The target is a bacterial plasmid stabilization system protein.

Target sequence: MSQAYHLVWTANALEDLLEIIAYIKEDNPDAAERVYRSIREKAESSSFFPLKGRVVPELEREGITLYREIVAPPWRIIYRIMDERVYVMAIVDSRRNLEDLLLRKLLKK

Starting nanobody, numbered sequentially along the chain: QLQLVESGGGLVQAGGSMRLSCAASRNIGNYIAGWHRQAPGKQRELVAKILSGYAIYADSVKGRFTISRDNTKNTVYLQMNSLKVEDTAVYYCAAKRPRESPEYWGQGTQVTVSS

In silico complex, binder last:
């Protein structure tokens, strides 16, 4: 892991990020800022160590191994690696049991 | 209920700059607001969105386009620099309240970038 991959934010992931921030900001603007930074910093780390994140277990059970995750608690940052780039695909709440949601979000491309 | 009206489109040469404006019929300070575009024969794609100073950009426009807003004028702006022929599209303003609310759309403004 001697050099960083280029990090690419998909439209879906960017929209997930803004929706998360909008939700938190209504009640706690300082928390929203901290969550924003935490998610972006953790996502950036995946470009340096792309294989560190585990294969998404819910998808792996269905035979889908293209997606990995890294966690900025309580948020799961879903990404895939392609052509020396790391694509951030979705951001979901770890407290939800979300196999069907993840399939919808990731396969609607 | 919410009306969005784009302006500022037109013809521009490659390498040039253009600013689009989106006037909202009422205060949208707590909305996620932004711009999408649709080139002929292609699907509509995200260009940029903004919420309370948090801006996001499609990879294809990052570093060249800047989204901003003036809540006192209920207006969202898209500053487009270093324009390319590939930026030719109809640009649509869109806004929604966060979560499950409907998304409101303008009628679009044509941007044509000539070589």
């Amino acid at each position: 892991m001697s050099q960083a991959y280029h990090l690419v934010w998909t439209a879906n992931a960017l929209e997930d990020l803004l929706e998360i921030i909008a939700y938190i900001k209504e009640d706690n603007p300082d928390a929203a800022e901290r969550v924003y930074r935490s998610i972006r910093e953790k996502a950036e780390s995946s470009s340096f160590f792309p294989l560190k994140g585990r294969v998404v277990p819910e998808l792996e059970r269905e035979g889908i191994t293209l997606y990995r995750e890294i966690v900025a608690p309580p948020w799961r940052i879903i990404y895939r690696i392609m052509d020396e780039r790391v694509y951030v695909m979705a951001i979901v709440d770890s407290r939800r049991n979300l196999e069907d949601l993840l399939l919808r979000k990731l396969l609607k491309k | 209920q919410l009306q969005l009206v784009e302006s500022g489109g037109g013809l521009v040469q490659a390498g040039g700059s253009m600013r689009l404006s989106c006037a909202a019929s009422r205060n949208i300070g707590n909305y996620i607001a932004g711009w999408h575009r649709q080139a002929p024969g292609k699907q509509r794609e995200l260009v940029a969105k903004i919420l309370s100073g948090y801006a996001i950009y499609a990879d294809s426009v990052k570093g060249r386009f800047t989204i901003s807003r003036d809540n006192t004028k209920n207006t969202v702006y898209l500053q487009m620099n270093s324009l390319k022929v590939e930026d030719t599209a109809v640009y649509y303003c869109a806004a929604k309240r966060p979560r499950e609310s409907p998304e409101y759309w303008g009628q679009g403004t044509q941007v044509t970038v000539s070589s």

All structures and binding effects here are model predictions, so experiments might show something different.

What happens with phenylalanine in place of Leu51, in the nanobody's CDR2 loop?

Prediction: Computed binding stays about level, and the starting design remains the baseline. Leucine rests against the target's Ile21 and Ala22, while phenylalanine meets Ala22 and Lys25, apparently an even trade.

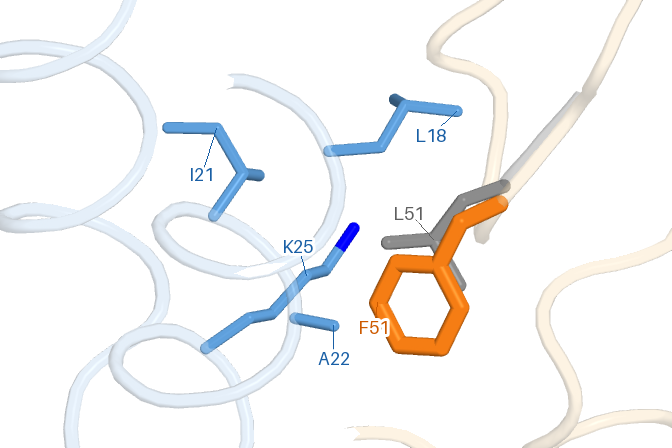
Phenylalanine (new side chain, orange) in place of Leu51 (old side chain, gray), with target Leu18, Ile21, Ala22 and Lys25 in blue. Here and below, any dashes link polar atoms that lie close in one sampled model; the discussion ignores those that don't recur across predictions.

How about two CDR3 swaps, asparagine in place of Lys96 and leucine in place of Pro98?

Prediction: The design ranks far lower. In the baseline, Lys96 forms a salt bridge with target Glu19, and Pro98 sits against target Ala22. The variant cannot be placed reliably on the target, and neither swap can be blamed alone.

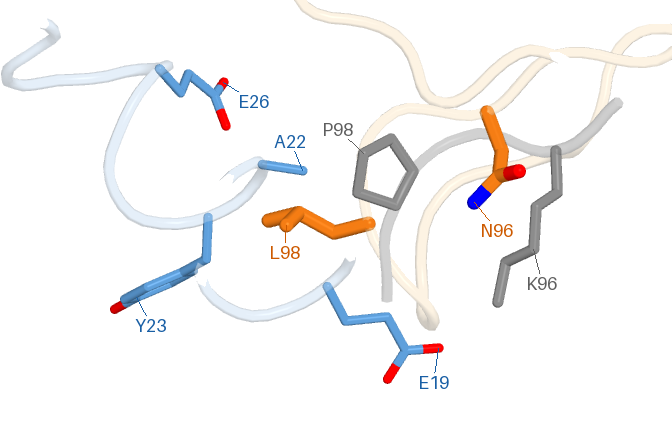
Asparagine in place of Lys96 and leucine in place of Pro98, with target Glu19, Ala22, Tyr23 and Glu26.

What does leucine in place of Tyr54 do alongside glycine in place of Arg99?

Prediction: Computed binding goes down sharply, leaving no dependable binding geometry. Tyr54, in CDR2, lies against the target's Ile21 and Tyr36 and hydrogen-bonds to Glu33. Arg99, in CDR3, touches target Tyr23 and makes a backbone hydrogen bond to Glu19. Either loss could matter.

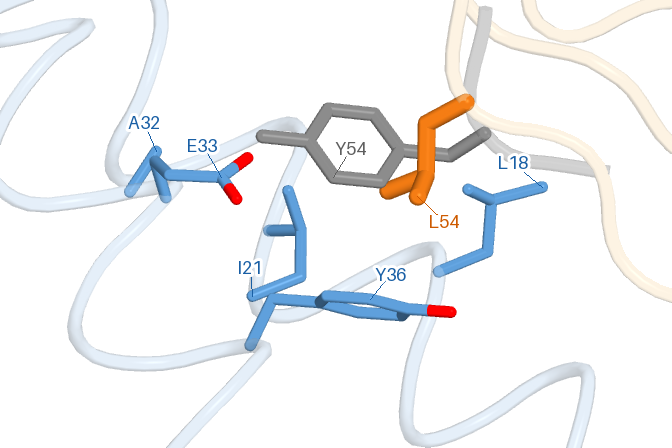
Leucine in place of Tyr54, with target Ile21, Glu33 and Tyr36.

And leucine in place of Tyr54 by itself?

Prediction: This design also ranks far below the baseline, with its placement uncertain, so the single swap is enough to do damage. Leucine keeps some hydrophobic bulk, but the site probably needs tyrosine's broad ring, its hydroxyl for target Glu33, or both.

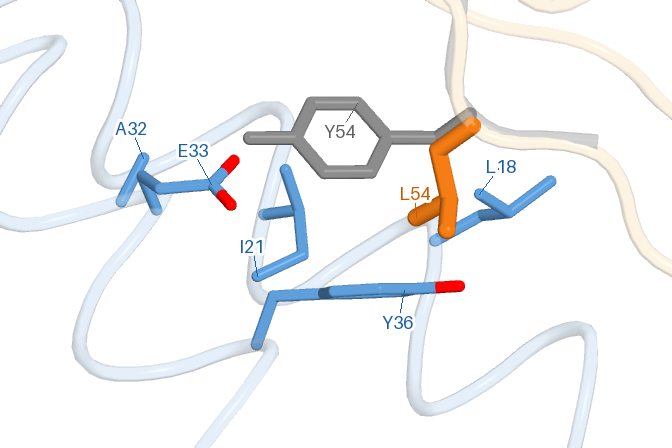
Leucine in place of Tyr54, overlaid on the baseline pose, with target Ile21, Glu33 and Tyr36.

What comes of glycine in place of Pro98?

Prediction: The nanobody is predicted to bind more weakly, and no clear docking arrangement emerges. Glycine has no side chain to set against target Ala22, and it may loosen a loop that proline holds in shape.

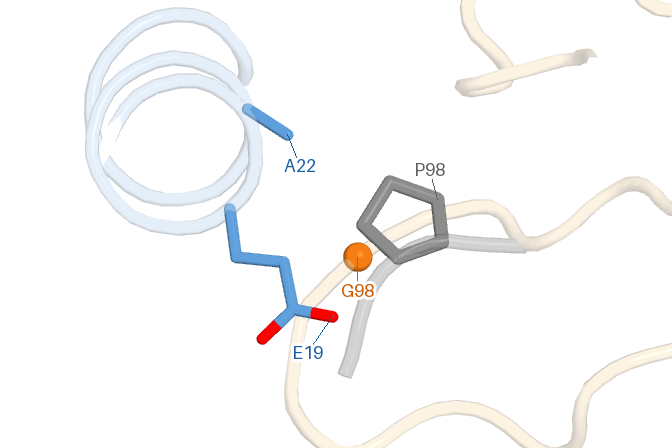
Glycine in place of Pro98, with target Glu19 and Ala22.

How does the design fare with phenylalanine in place of Ile32, in CDR1?

Prediction: It ranks much lower. Isoleucine nestles against the target's Leu18 and Glu19. A rigid aromatic ring may be too large for that space, though the modelled complex is too uncertain to show a clash.

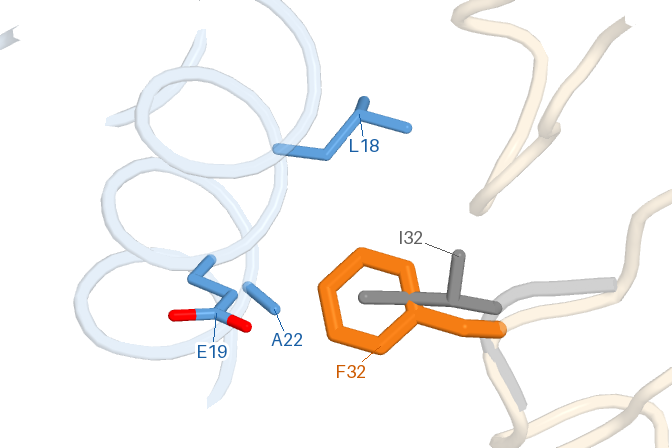
Phenylalanine in place of Ile32, with target Leu18, Glu19 and Ala22.

What about arginine in place of Tyr54?

Prediction: Computed binding falls steeply. Arginine could in principle pair with target Glu33, but no trustworthy complex forms. As with leucine, the likely loss is tyrosine's particular fit against the target's Ile21 and Tyr36.

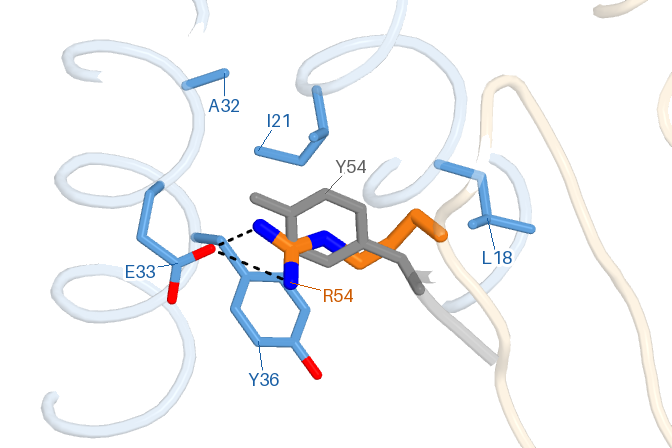
Arginine in place of Tyr54, with target Ile21, Glu33 and Tyr36.

What is the effect of glutamate in place of Tyr57, in CDR2?

Prediction: The ranking is essentially unchanged, and the swap is not kept. Tyrosine only grazes target Leu14, and glutamate makes no lasting contact, which may be why such a large chemical change matters so little.

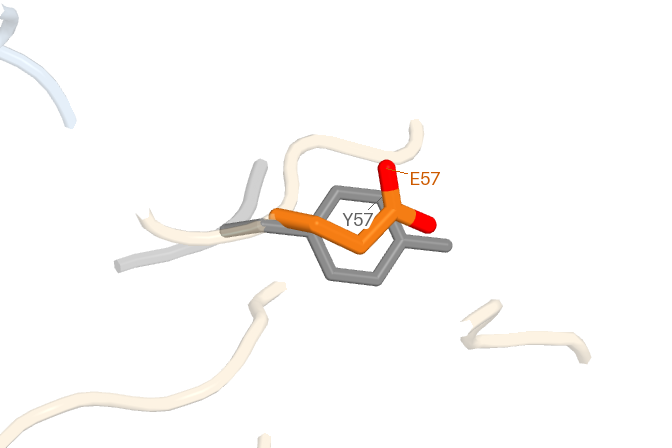
Glutamate in place of Tyr57, with no target residue near enough to draw.

Where does tyrosine in place of Arg99 leave the design?

Prediction: It lands far below the baseline, without a settled position on the target. The backbone hydrogen bond to target Glu19 need not depend on arginine, so the side chain's flexible fit along target Tyr23, or its positive charge near an acidic surface, may be what counts.

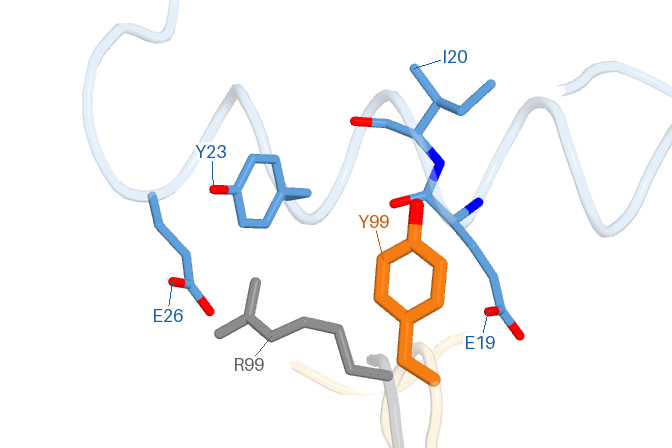
Tyrosine in place of Arg99, with target Glu19, Tyr23 and Glu26.

What happens with tyrosine in place of Leu51?

Prediction: Computed binding goes up, and this design becomes the baseline. Leucine's contacts with target Ile21 and Ala22 give way to contacts with Leu18, Ala22 and Lys25. Phenylalanine lacked the Leu18 contact and brought no gain, so tyrosine's broader reach along the helix may be the difference.

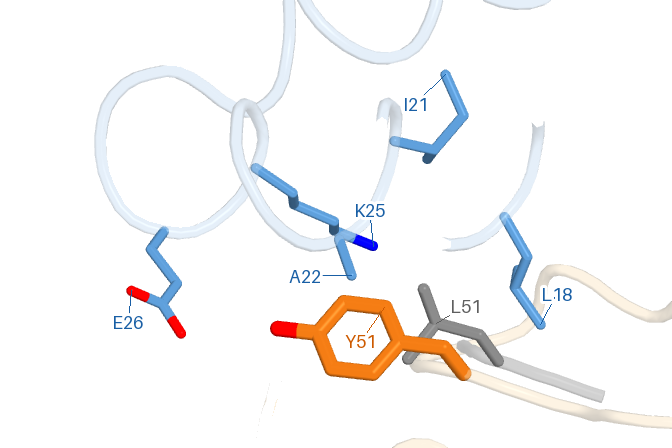
Tyrosine in place of Leu51, with target Leu18, Ile21, Ala22 and Lys25.

How about glutamine in place of Ile32 together with arginine in place of Tyr51?

Prediction: The design is predicted to bind far more weakly, and its docking is unresolved. In the baseline, both original residues lean on the target's Leu18 and Ala22. More polar side chains plausibly suit that hydrophobic patch poorly, but the two effects cannot be separated.

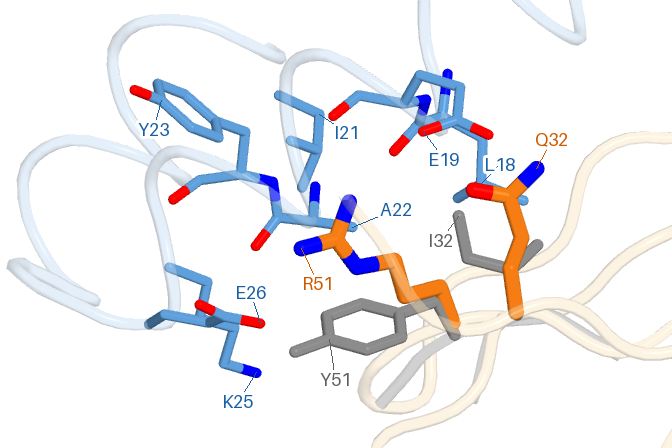
Glutamine in place of Ile32 and arginine in place of Tyr51, overlaid on the baseline pose, with target Leu18, Glu19, Ala22 and Lys25.

What comes of leucine in place of Tyr51 plus glutamate in place of Arg97, in CDR3?

Prediction: The pair ranks higher and becomes the baseline. Leucine returns to target Ile21 and Ala22, while the nanobody's Lys49 and Ser52 lose their packing against target Leu18 and Lys25, respectively. Only Glu97 now differs from the start, which points to it as the source of the gain. Yet neither arginine nor glutamate here touches the target consistently, so the contacts do not explain why.

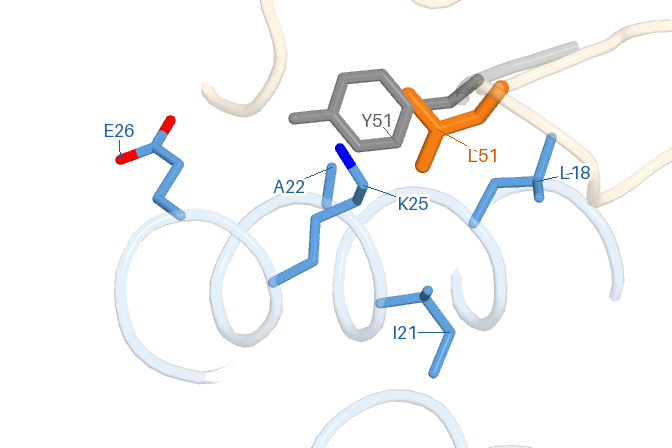
Leucine in place of Tyr51, with target Leu18, Ile21, Ala22 and Lys25.

What does methionine in place of Ala33 do in CDR1?

Prediction: Computed binding goes down. Neither residue keeps in touch with the target, and the nanobody's Lys49 even regains target Leu18, so the contacts offer no explanation. The larger side chain might crowd the nanobody's own fold.

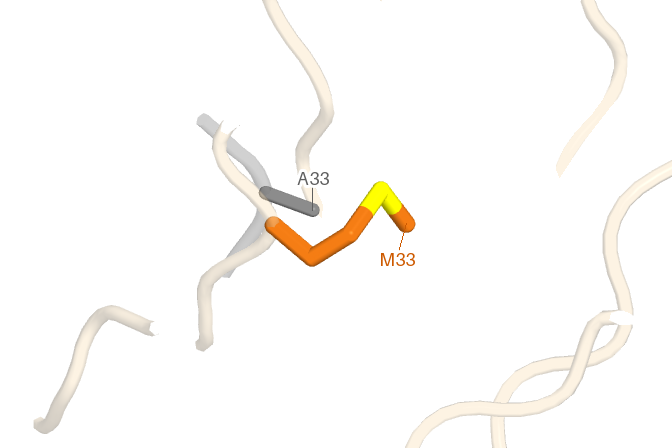
Methionine in place of Ala33, with no target residue close enough to show.

How does valine in place of Ile32 fare?

Prediction: The design ranks far lower. One carbon shorter, valine merely brushes target Leu18 and Ala22, where isoleucine sat firmly on Leu18 and Glu19. The nanobody's Lys49 picks up target Leu18, but its Arg99 loses the backbone hydrogen bond to Glu19. Taken with the phenylalanine result, this suggests a site with narrow size limits.

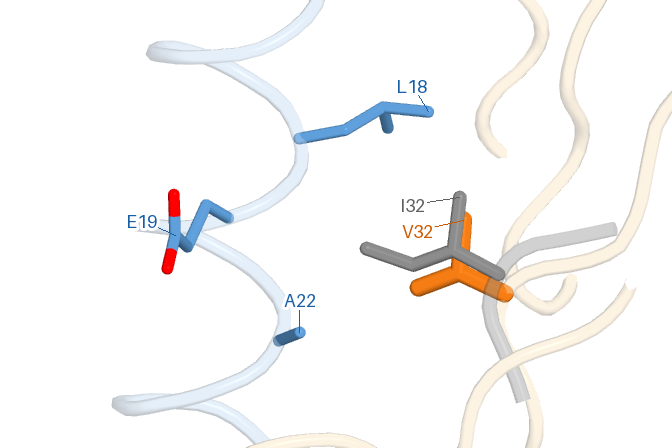
Valine in place of Ile32, with target Leu18, Glu19 and Ala22.

What about tyrosine in place of Pro98?

Prediction: Binding is expected to be much weaker, and the model finds no convincing complex. With both tiny glycine and bulky tyrosine ranking lower, proline's stiffness and compact fit on target Ala22 look important.

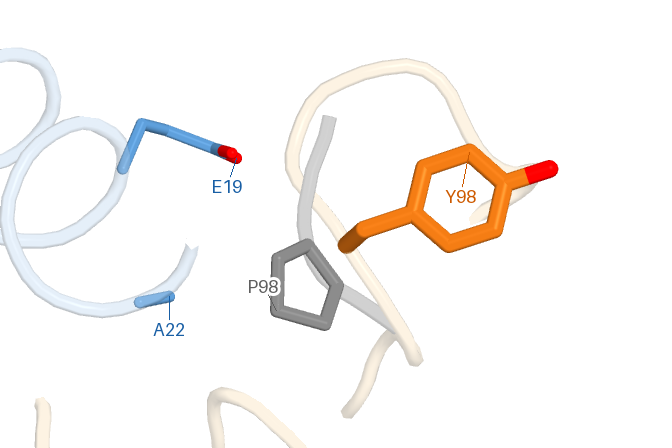
Tyrosine in place of Pro98, overlaid on the baseline pose, with target Glu19 and Ala22.

What is the effect of valine in place of Ile56, in CDR2?

Prediction: The design is predicted to bind more tightly and becomes the baseline. Valine keeps isoleucine's contacts with target Leu14 and Leu18, while the nanobody's Arg99 gains a salt bridge with target Glu26. The smaller side chain may let the nanobody settle a little differently.

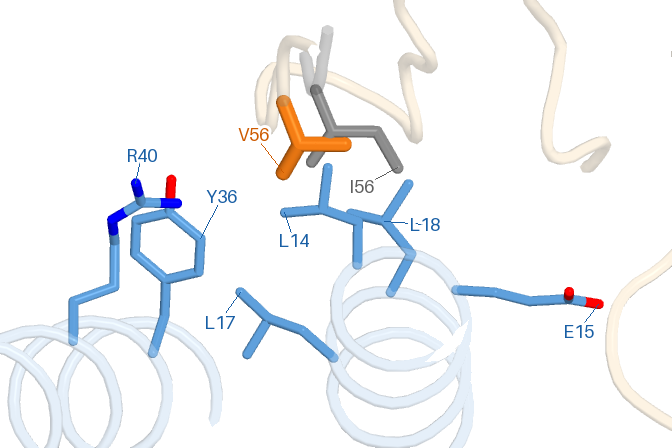
Valine in place of Ile56, with target Leu14, Leu17, Leu18 and Tyr36.

What happens with phenylalanine in place of Leu51 and isoleucine in place of Val56?

Prediction: The design ranks lower, so the baseline stands. Position 51 trades target Leu18 and Ile21 for Lys25 while keeping Ala22, and position 56 keeps its partners. The nanobody's Lys49 and Ser52 gain packing against target Glu15 and Lys25, respectively, but the salt bridge to Glu26 disappears. Phenylalanine was neutral earlier, so losing valine may explain the drop, though this design does not isolate it.

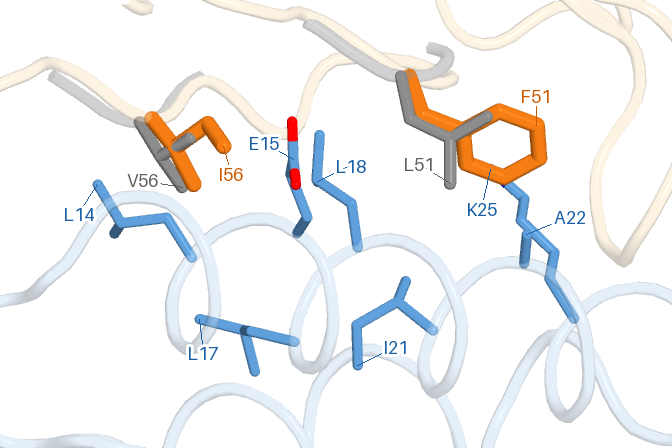
Phenylalanine in place of Leu51 and isoleucine in place of Val56, with target Leu14, Leu18, Ile21, Ala22 and Lys25.

The best design overall carries glutamate in place of Arg97 and valine in place of Ile56. It ranks far above the start, and its interface is predicted with confidence.

Final sequence: QLQLVESGGGLVQAGGSMRLSCAASRNIGNYIAGWHRQAPGKQRELVAKILSGYAVYADSVKGRFTISRDNTKNTVYLQMNSLKVEDTAVYYCAAKEPRESPEYWGQGTQVTVSS

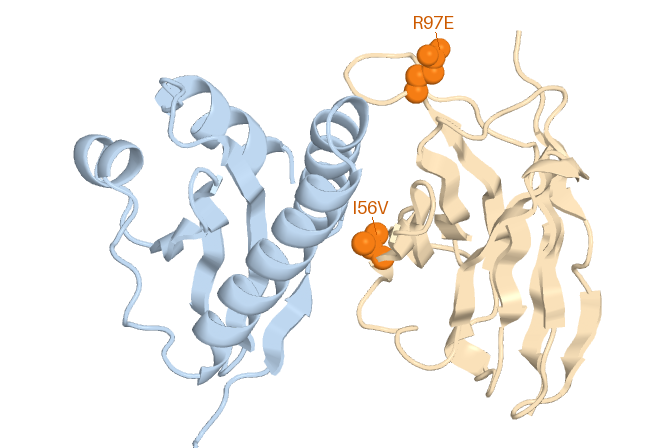
The final complex, with the target pale blue, the nanobody pale orange, and its swapped side chains, Val56 and Glu97, as orange spheres.

The predictions favor a binder that covers the target's helical patch of Leu14, Leu18, Ile21 and Ala22 with closely sized hydrophobic side chains: isoleucine at 32, valine at 56 and proline at 98. Binder position 51 is more forgiving, accepting leucine or an aromatic ring, while 54 favors tyrosine, which lies against target Ile21 and Tyr36 and hydrogen-bonds to Glu33.

Around that patch, the modelled interface pairs positive side chains with the target's acids: binder Lys49 with Glu15, Lys96 with Glu15 and Glu19, and Arg99 with Glu26. Glutamate is favored at binder position 97, for reasons the contacts leave open. The swaps to avoid, by these predictions, are those that resize Ile32, add bulk at Ala33, or replace Tyr54, Pro98 or Arg99.